Designing a minibinder against bis(5'-adenosyl)-triphosphatase

Our target is bis(5'-adenosyl)-triphosphatase, an enzyme that cleaves dinucleoside polyphosphates. The site combines a short strand near its amino terminus with neighbouring loops and helices.

Here is the target: MYHFGRNIISKSQVFYETLSSYCLVNLKPLVPGHVLIVSKNKTDRVMNLTVEETTDLWLTARKVAEKLEPYYKASAFTFAIQDGKDAGQTVPQVHIHVIPRTPRDIEPNDKVYKMLEDEERKARTLDEMSNEAEELRKLFD

And here is our starting binder, 78 residues long: GVEEYVEFFSDRGAEFAMMEVEDNVFELSLLDAKTAKVIAEFSYDASELDEDLSEEEEDEKVYEDLLQRAKEWLEENQ

Folding the sequences together gives this model.
Amino acid sequence: MYHFGRNIISKSQVFYETLSSYCLVNLKPLVPGHVLIVSKNKTDRVMNLTVEETTDLWLTARKVAEKLEPYYKASAFTFAIQDGKDAGQTVPQVHIHVIPRTPRDIEPNDKVYKMLEDEERKARTLDEMSNEAEELRKLFD
Amino acid sequence: GVEEYVEFFSDRGAEFAMMEVEDNVFELSLLDAKTAKVIAEFSYDASELDEDLSEEEEDEKVYEDLLQRAKEWLEENQ
């Protein structure tokens, strides 16, 4: 069982996991391949993670981006952490957004940060999430 | 607690996910553990709860309602 703030995540939504982090397909992705690297520590602030948890979180994000780049045919990534409510955090548990980017997918580019706070995006179905997670698992052997 | 529900569903070949899908609207999905396909869904609109409740108290009410409804559904449909 995986916790993500108030959410309870099924293993069907998870495509990769380490000792202190797990990787979650997004309920409301901005673009194809927008995934979350979630710390298993329930704290809402980056500064409350241990050095080991912080290191694992970012190395996991790096590894995930490496696998997603060819899969989604991305040319760049936006990595973002909204650390705390005043920075736009809506789920109070540390997570890194990993967002594959392609030319002109979001214009102007800085709009990506406002879009992360947009609560009007429609959630996709759990079956759609499960199907994506199944495909992404194949990338990690 | 939630752990007891996890055990109940697992013993019957089911899993669940619970997510806030809109502001104050929670959705519980019950899944077949083998296929990972959704077999039932339940929703709870927390916007009508007492505004004086803490987030923890609110979550407790939401979790209890959704998990109990899913449990009863599974008992009736197995």
């Amino acid at each position: 069982m995986y916790h993500f703030g108030r959410n309870i995540i099924s293993k069907s939504q998870v495509f990769y996991e380490t000792l202190s982090s797990y990787c979650l397909v997004n309920l409301k992705p901005l673009v194809p391949g927008h995934v979350l690297i979630v710390s298993k520590n329930k704290t809402d602030r980056v500064m409350n993670l241990t050095v080991e948890e912080t290191t694992d979180l970012w190395l996991t994000a790096r590894k995930v981006a490496e696998k997603l780049e060819p899969y989604y045919k991305a040319s760049a990534f936006t990595f973002a952490i909204q650390d705390g409510k005043d920075a736009g955090q809506t789920v109070p548990q540390v997570h890194i957004h990993v967002i594959p980017r392609t030319p002109r997918d979001i214009e102007p580019n800085d709009k990506v940060y406002k879009m992360l706070e947009d609560e009007e995006r429609k959630a996709r179905t759990l079956d759609e999430m499960s199907n994506e997670a199944e495909e992404l698992r194949k990338l990690f052997d | 607690g939630v752990e007891e529900y996890v055990e109940f569903f697992s013993d019957r070949g089911a899993e669940f996910a619970m997510m806030e899908v809109e502001d104050n609207v929670f959705e519980l999905s019950l899944l077949d553990a083998k296929t990972a396909k959704v077999i039932a869904e339940f929703s709870y609109d927390a916007s009508e709860l007492d505004e004086d409740l803490s987030e923890e108290e609110e979550d407790e009410k939401v979790y209890e309602d959704l998990l109990q409804r899913a449990k009863e559904w599974l008992e009736e449909n197995q």

Every structure and binding change we discuss is computed, not measured.

At the outset, the binder's first strand pairs with the target's, M18 and E20 making backbone hydrogen bonds with target I8 and N7. Binder E15 forms a salt bridge with target K11, binder E58 and D59 do likewise with target R6, and binder L31 and V38 rest against target L126. Each step makes replacements in the best binder so far, the parent sequence.

We begin with M18->F/A36->V/E55->D, and the predicted effect is neutral. On the first strand, F18 keeps the backbone bond to target I8 and reaches target R6, while V36, in a loop, meets target K11 and S12. Contacts lost elsewhere may offset these gains, and we keep the parent sequence.

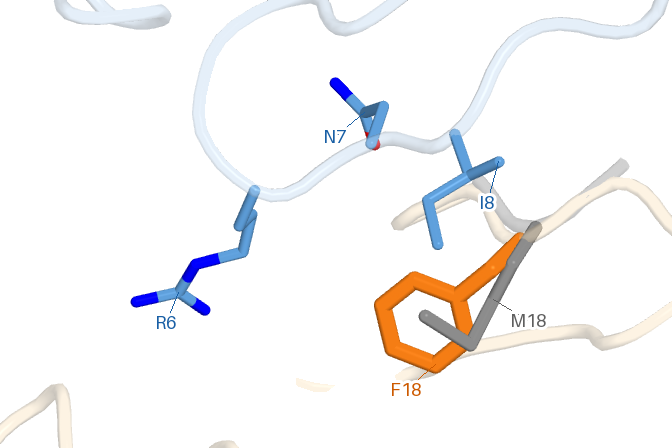
M18->F beside target R6, N7 and I8, with the old side chain gray, the new one orange and target residues blue. Each close-up shows one of several predicted models, with close polar atoms joined by dashes; the description keeps to bonds found in a majority of the models.

For F16->M/A17->S, the computed change in binding is negligible, so neither is kept. Methionine covers target I8 as phenylalanine did, suggesting that this strand position needs no ring. The polar S17 stays against target S10 but leaves target L126.

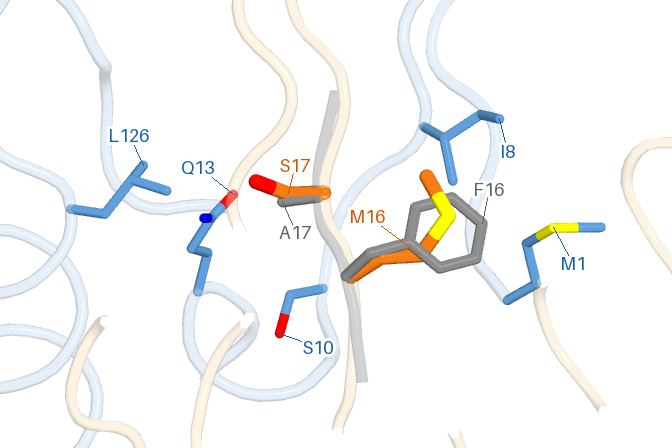
F16->M/A17->S near target I8, S10 and L126.

With V21->I/F26->W, modelled binding appears enhanced, giving us a new parent sequence. I21 retains a backbone hydrogen bond to target K28, and W26, on the second strand, still lies against target R6. A broader ring may cover arginine's flat end better, but no new contact explains the gain.

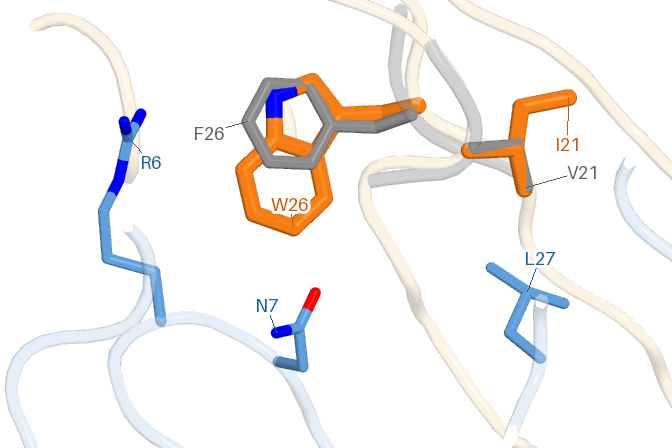
V21->I/F26->W near target R6, N7 and L27.

Our model estimates that M18->I/E55->M/Y63->Q boosts binding, and we carry all three forward. I18 preserves the pairing and packing with target I8. On the second helix, M55 touches target R6 without the former salt bridge, and Q63 gives up tyrosine's hydrogen bond to that arginine's backbone. Meanwhile, binder V2 gains target I8 and binder W26 gains target N7. Beta-branched isoleucine may steady the strand, though we cannot credit it alone.

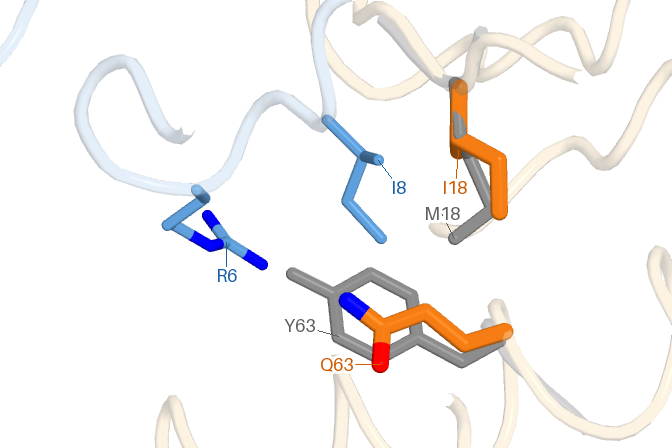
M18->I/Y63->Q beside target R6 and I8.

Next comes E15->K/Q63->T, and the prediction is strongly unfavorable. The salt bridge to target K11 disappears, and neither new residue holds a lasting contact. Lysine facing lysine suggests repulsion, although threonine could also unsettle the binder's helix.

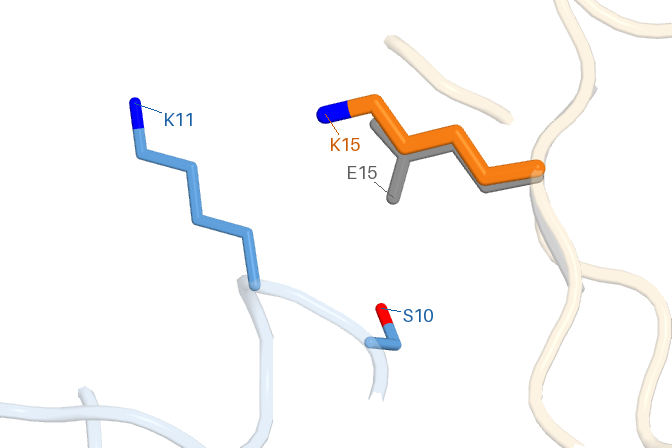
E15->K beside target S10 and K11.

For I18->S/I21->F/D59->S, we get a large decrease in predicted binding. S18 keeps its backbone bond but no longer packs against target I8, and S59 cannot form the salt bridge with target R6. F21 does settle onto target L27, but apparently that cannot make up for the losses.

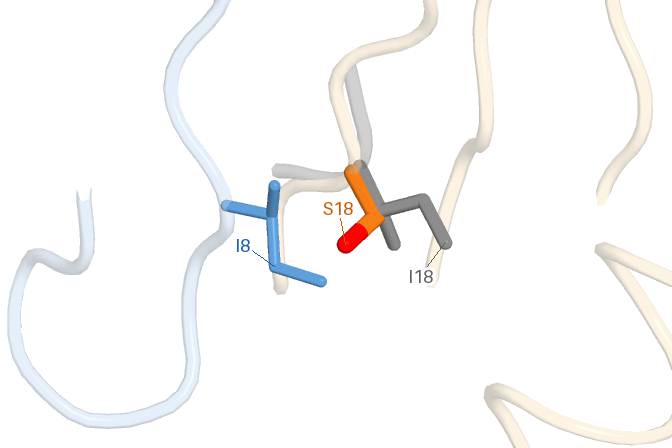
I18->S beside target I8.

With F16->R/S29->H/E58->Q, modelled binding appears greatly diminished. The binder cannot be placed reliably, so we can reason only from the old contacts. Plausibly, charge is unwelcome where F16 covered the nonpolar target I8, and neutral Q58 forfeits a salt bridge with target R6.

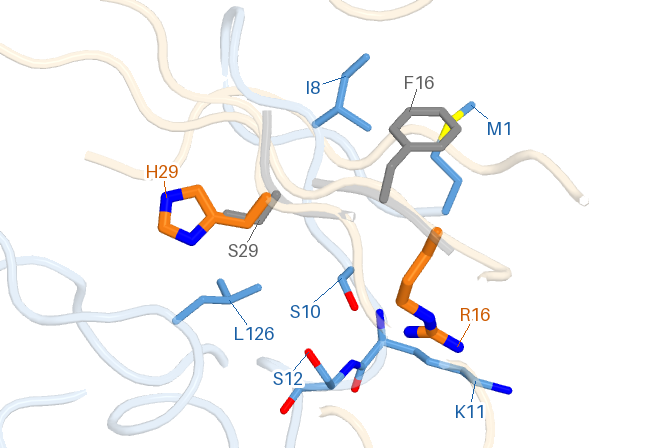
F16->R/S29->H laid onto the parent sequence's pose, near target I8, S10 and L126.

The model estimates that A17->V/I18->F/A36->V sharply weakens binding. V17 gains target S10 and L126, V36 meets target S12, and F18 still pairs with target I8, although binder L31 loses target L126. These contacts hardly explain so large a drop. Notice that F18 and V36 were tolerated earlier, so either V17 or the changed background may matter, including having isoleucine to lose.

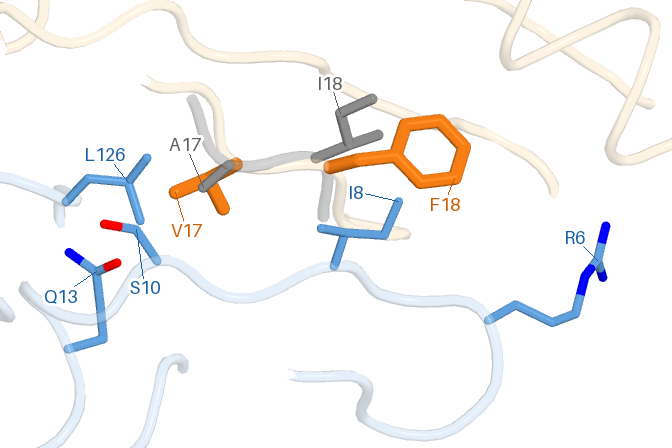
A17->V/I18->F near target I8, S10 and L126.

We evaluate M19->W/L31->W/V38->R, and the computed verdict is unfavorable. Where M19 touched target I9 and L27, tryptophan spreads across a much wider patch and hydrogen bonds to target Q13. W31 adds a bond to target D127, but in the loop R38 loses both the backbone bond to that aspartate and the packing against target L126. More contact need not mean a better design.

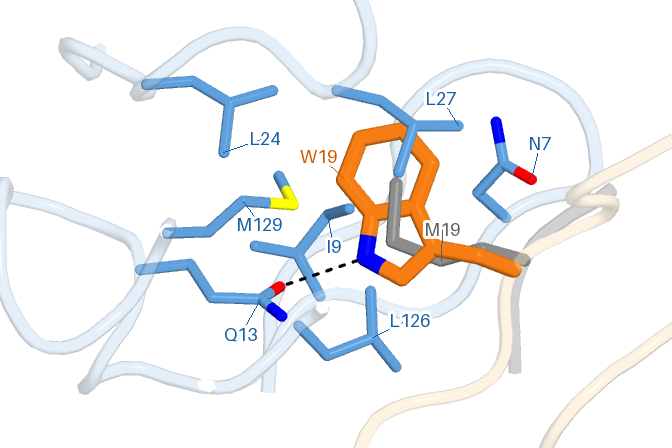
M19->W among target I9, Q13, L27 and M129.

For I18->W/E20->Q/W26->Q, the expected change is a steep fall in binding. The first strand's backbone bonds survive, and Q20 adds a hydrogen bond to target R6. However, Q26 only grazes that arginine, binder E58 loses its salt bridge to it, and binder V2 leaves target I8. Losing the ring at 26 and crowding position 18 are both plausible causes.

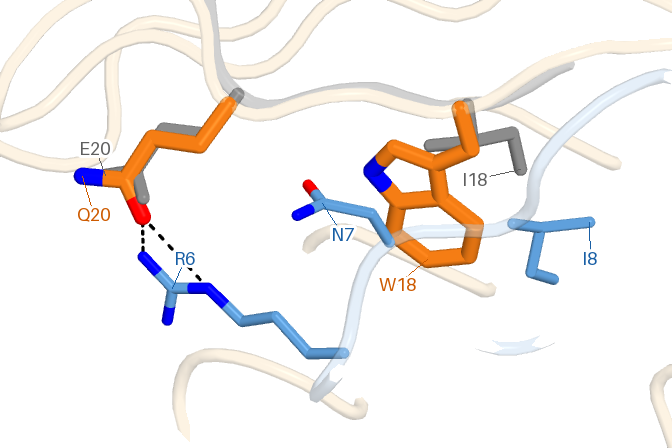
I18->W/E20->Q beside target R6, N7 and I8.

With E22->Q/M55->D, predicted binding appears unaffected. Q22 merely brushes target K28, while D55 adds a salt bridge with target R6. Binder E58 and D59 already engage that arginine, so another acid may have little to offer. The parent sequence stays.

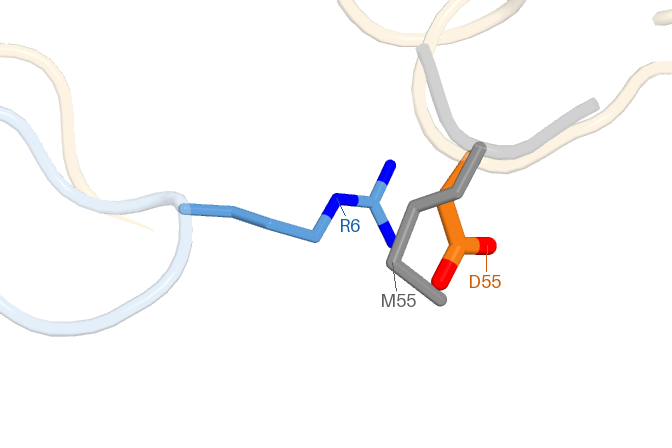
M55->D beside target R6.

Our model estimates that F16->E/I18->V greatly reduces binding, and it finds no dependable arrangement for the complex. Both original side chains lay against target I8. Since either charge at binder position 16 has now accompanied this result, I suspect it needs to be nonpolar, though neither replacement came alone.

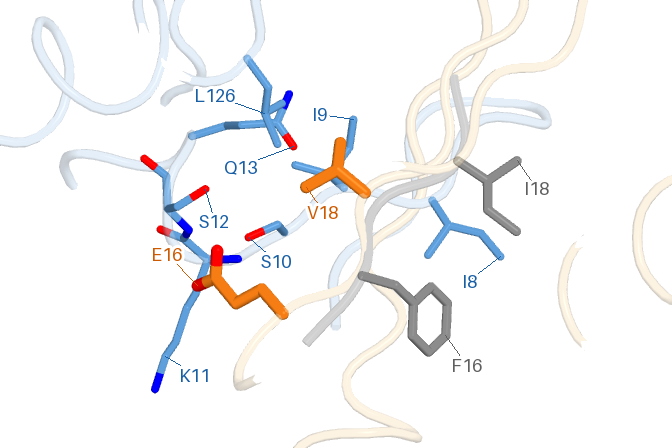
F16->E/I18->V laid onto the parent sequence's pose, near target I8, I9 and S10.

The next step is S29->A/V38->T, and the prediction is neutral, so we keep neither. T38 retains the backbone bond to target D127 and trades valine's packing for another hydrogen bond to it. On the second strand, A29 now sits against target L126, perhaps compensating.

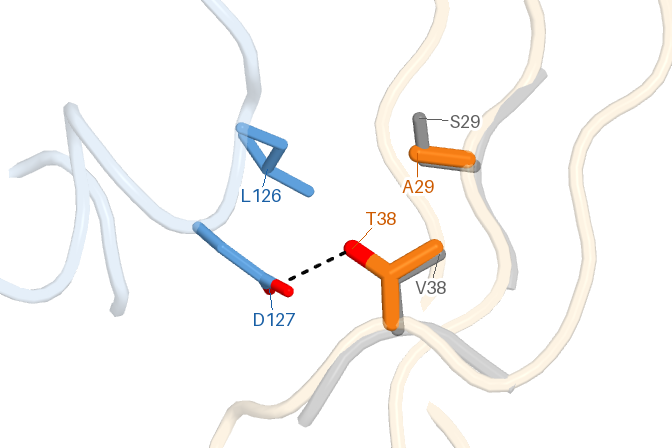
S29->A/V38->T beside target L126 and D127.

For E15->D/D59->S, computed binding is essentially unchanged. The shorter D15 hydrogen bonds to target S10 instead of pairing with target K11, and S59 scarcely reaches target R6. Both salt bridges therefore look dispensable, which suggests that losing them does not by itself explain the earlier large drops.

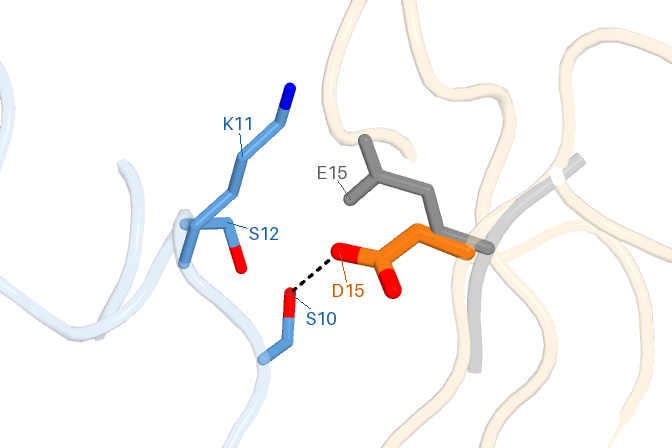
E15->D near target S10, K11 and S12.

With E15->D/V38->T/M55->D, modelled binding again appears unaffected, and the parent sequence stands. Each replacement repeats its earlier behavior: D15 bonds to target S10, T38 to target D127, and D55 pairs with target R6. These polar contacts seem an even trade for those given up.

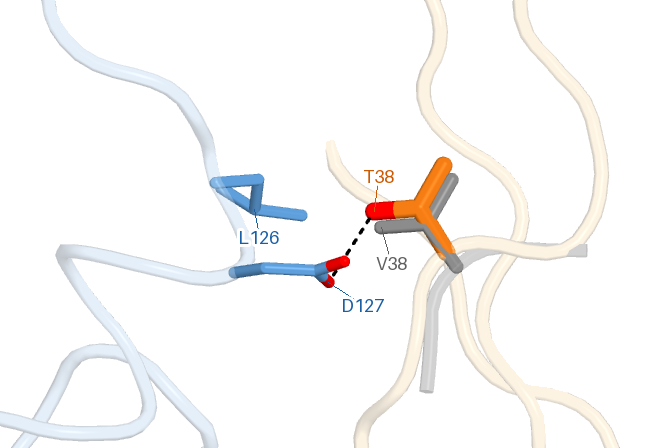
V38->T beside target L126 and D127.

The model estimates that M19->Y/V38->H diminishes binding. Tyrosine extends methionine's contacts to target N7, L126 and M129, while H38 keeps its backbone bond but loses valine's packing. As happened with tryptophan at 19, binder W26 leaves target N7, so a bulky ring may shift its neighbours.

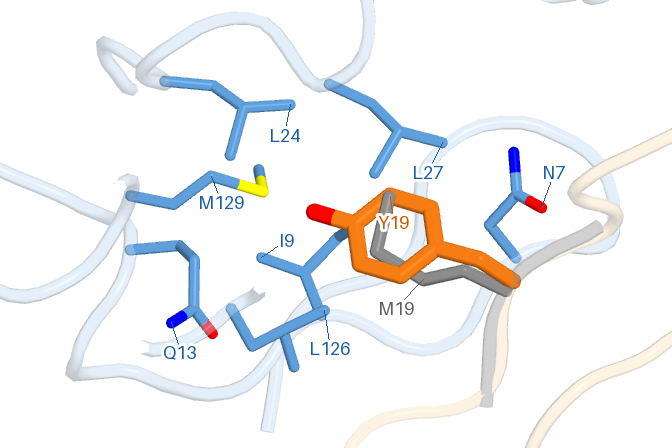
M19->Y among target N7, I9, L27 and M129.

Now we try I18->M/W26->F, and the predicted effect is unfavorable. These restored starting residues keep their contacts with target I8 and R6, but F26 misses target N7 and binder V2 slips off target I8. This supports the value of I18 and W26 as a pair, without separating them.

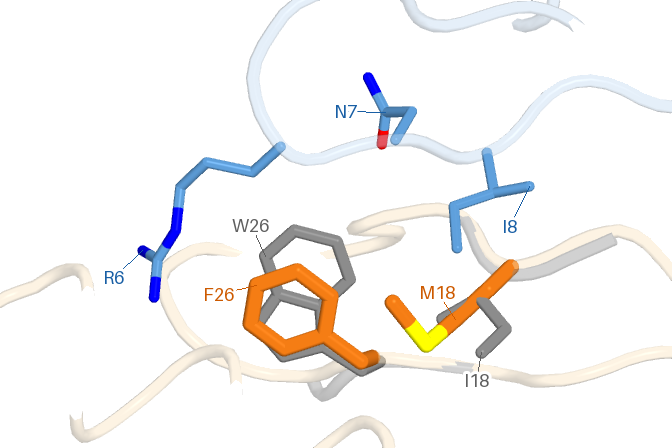
I18->M/W26->F beside target R6, N7 and I8.

For F16->I/V38->M, the computed change is a decrease in binding. I16 only skims target I8, and M38 loses both the packing against target L126 and the backbone bond to target D127. Both replacements are nonpolar, so shape seems to matter too.

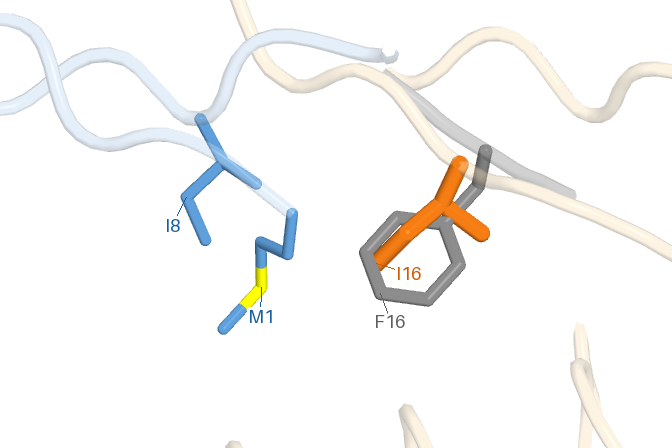
F16->I near target M1 and I8.

With V6->M/A17->E, predicted binding appears diminished. On the first helix, M6 touches target M1 as valine did. E17 reaches target I9 and L126 and bonds to the backbone of target S10, but binder L31 loses target L126. A long, charged side chain may be intruding on a nonpolar patch.

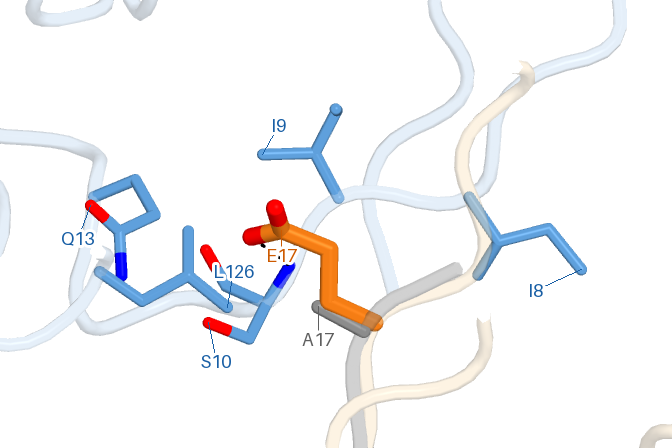
A17->E near target I9, S10 and L126.

Our best design therefore carries M18->I/V21->I/F26->W/E55->M/Y63->Q. It is predicted to bind far better than the start, with a confidently modelled interface.

Here is its sequence: GVEEYVEFFSDRGAEFAIMEIEDNVWELSLLDAKTAKVIAEFSYDASELDEDLSMEEEDEKVQEDLLQRAKEWLEENQ

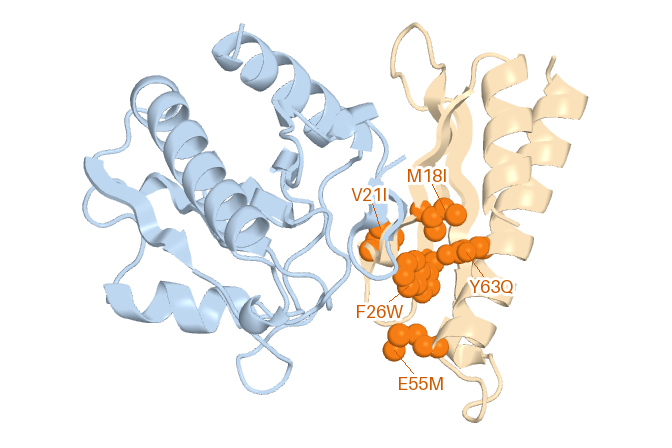
The final complex, with the target pale blue, the binder pale orange and side chains that differ from the start as orange spheres.

So what does this target want? The predictions favor a binder strand paired with target N7 and I8 through positions 18 and 20, with isoleucine at 18 and phenylalanine, or perhaps methionine, at 16. Around target R6, they favor binder W26 with acidic support such as E58, while an extra acid at 55 brings no evident gain. Binder position 15 accepts either acid near target S10 and K11. Binder M19 suits target I9 and L27, and binder L31, with valine or threonine at 38, serves target L126 and D127.

Because replacements came in groups, the warnings are inferences. In the binder, the predictions argue against lysine at 15, charge at 16, larger side chains at 17, serine or rings in place of I18, big aromatics at 19, and long or bulky residues at 38.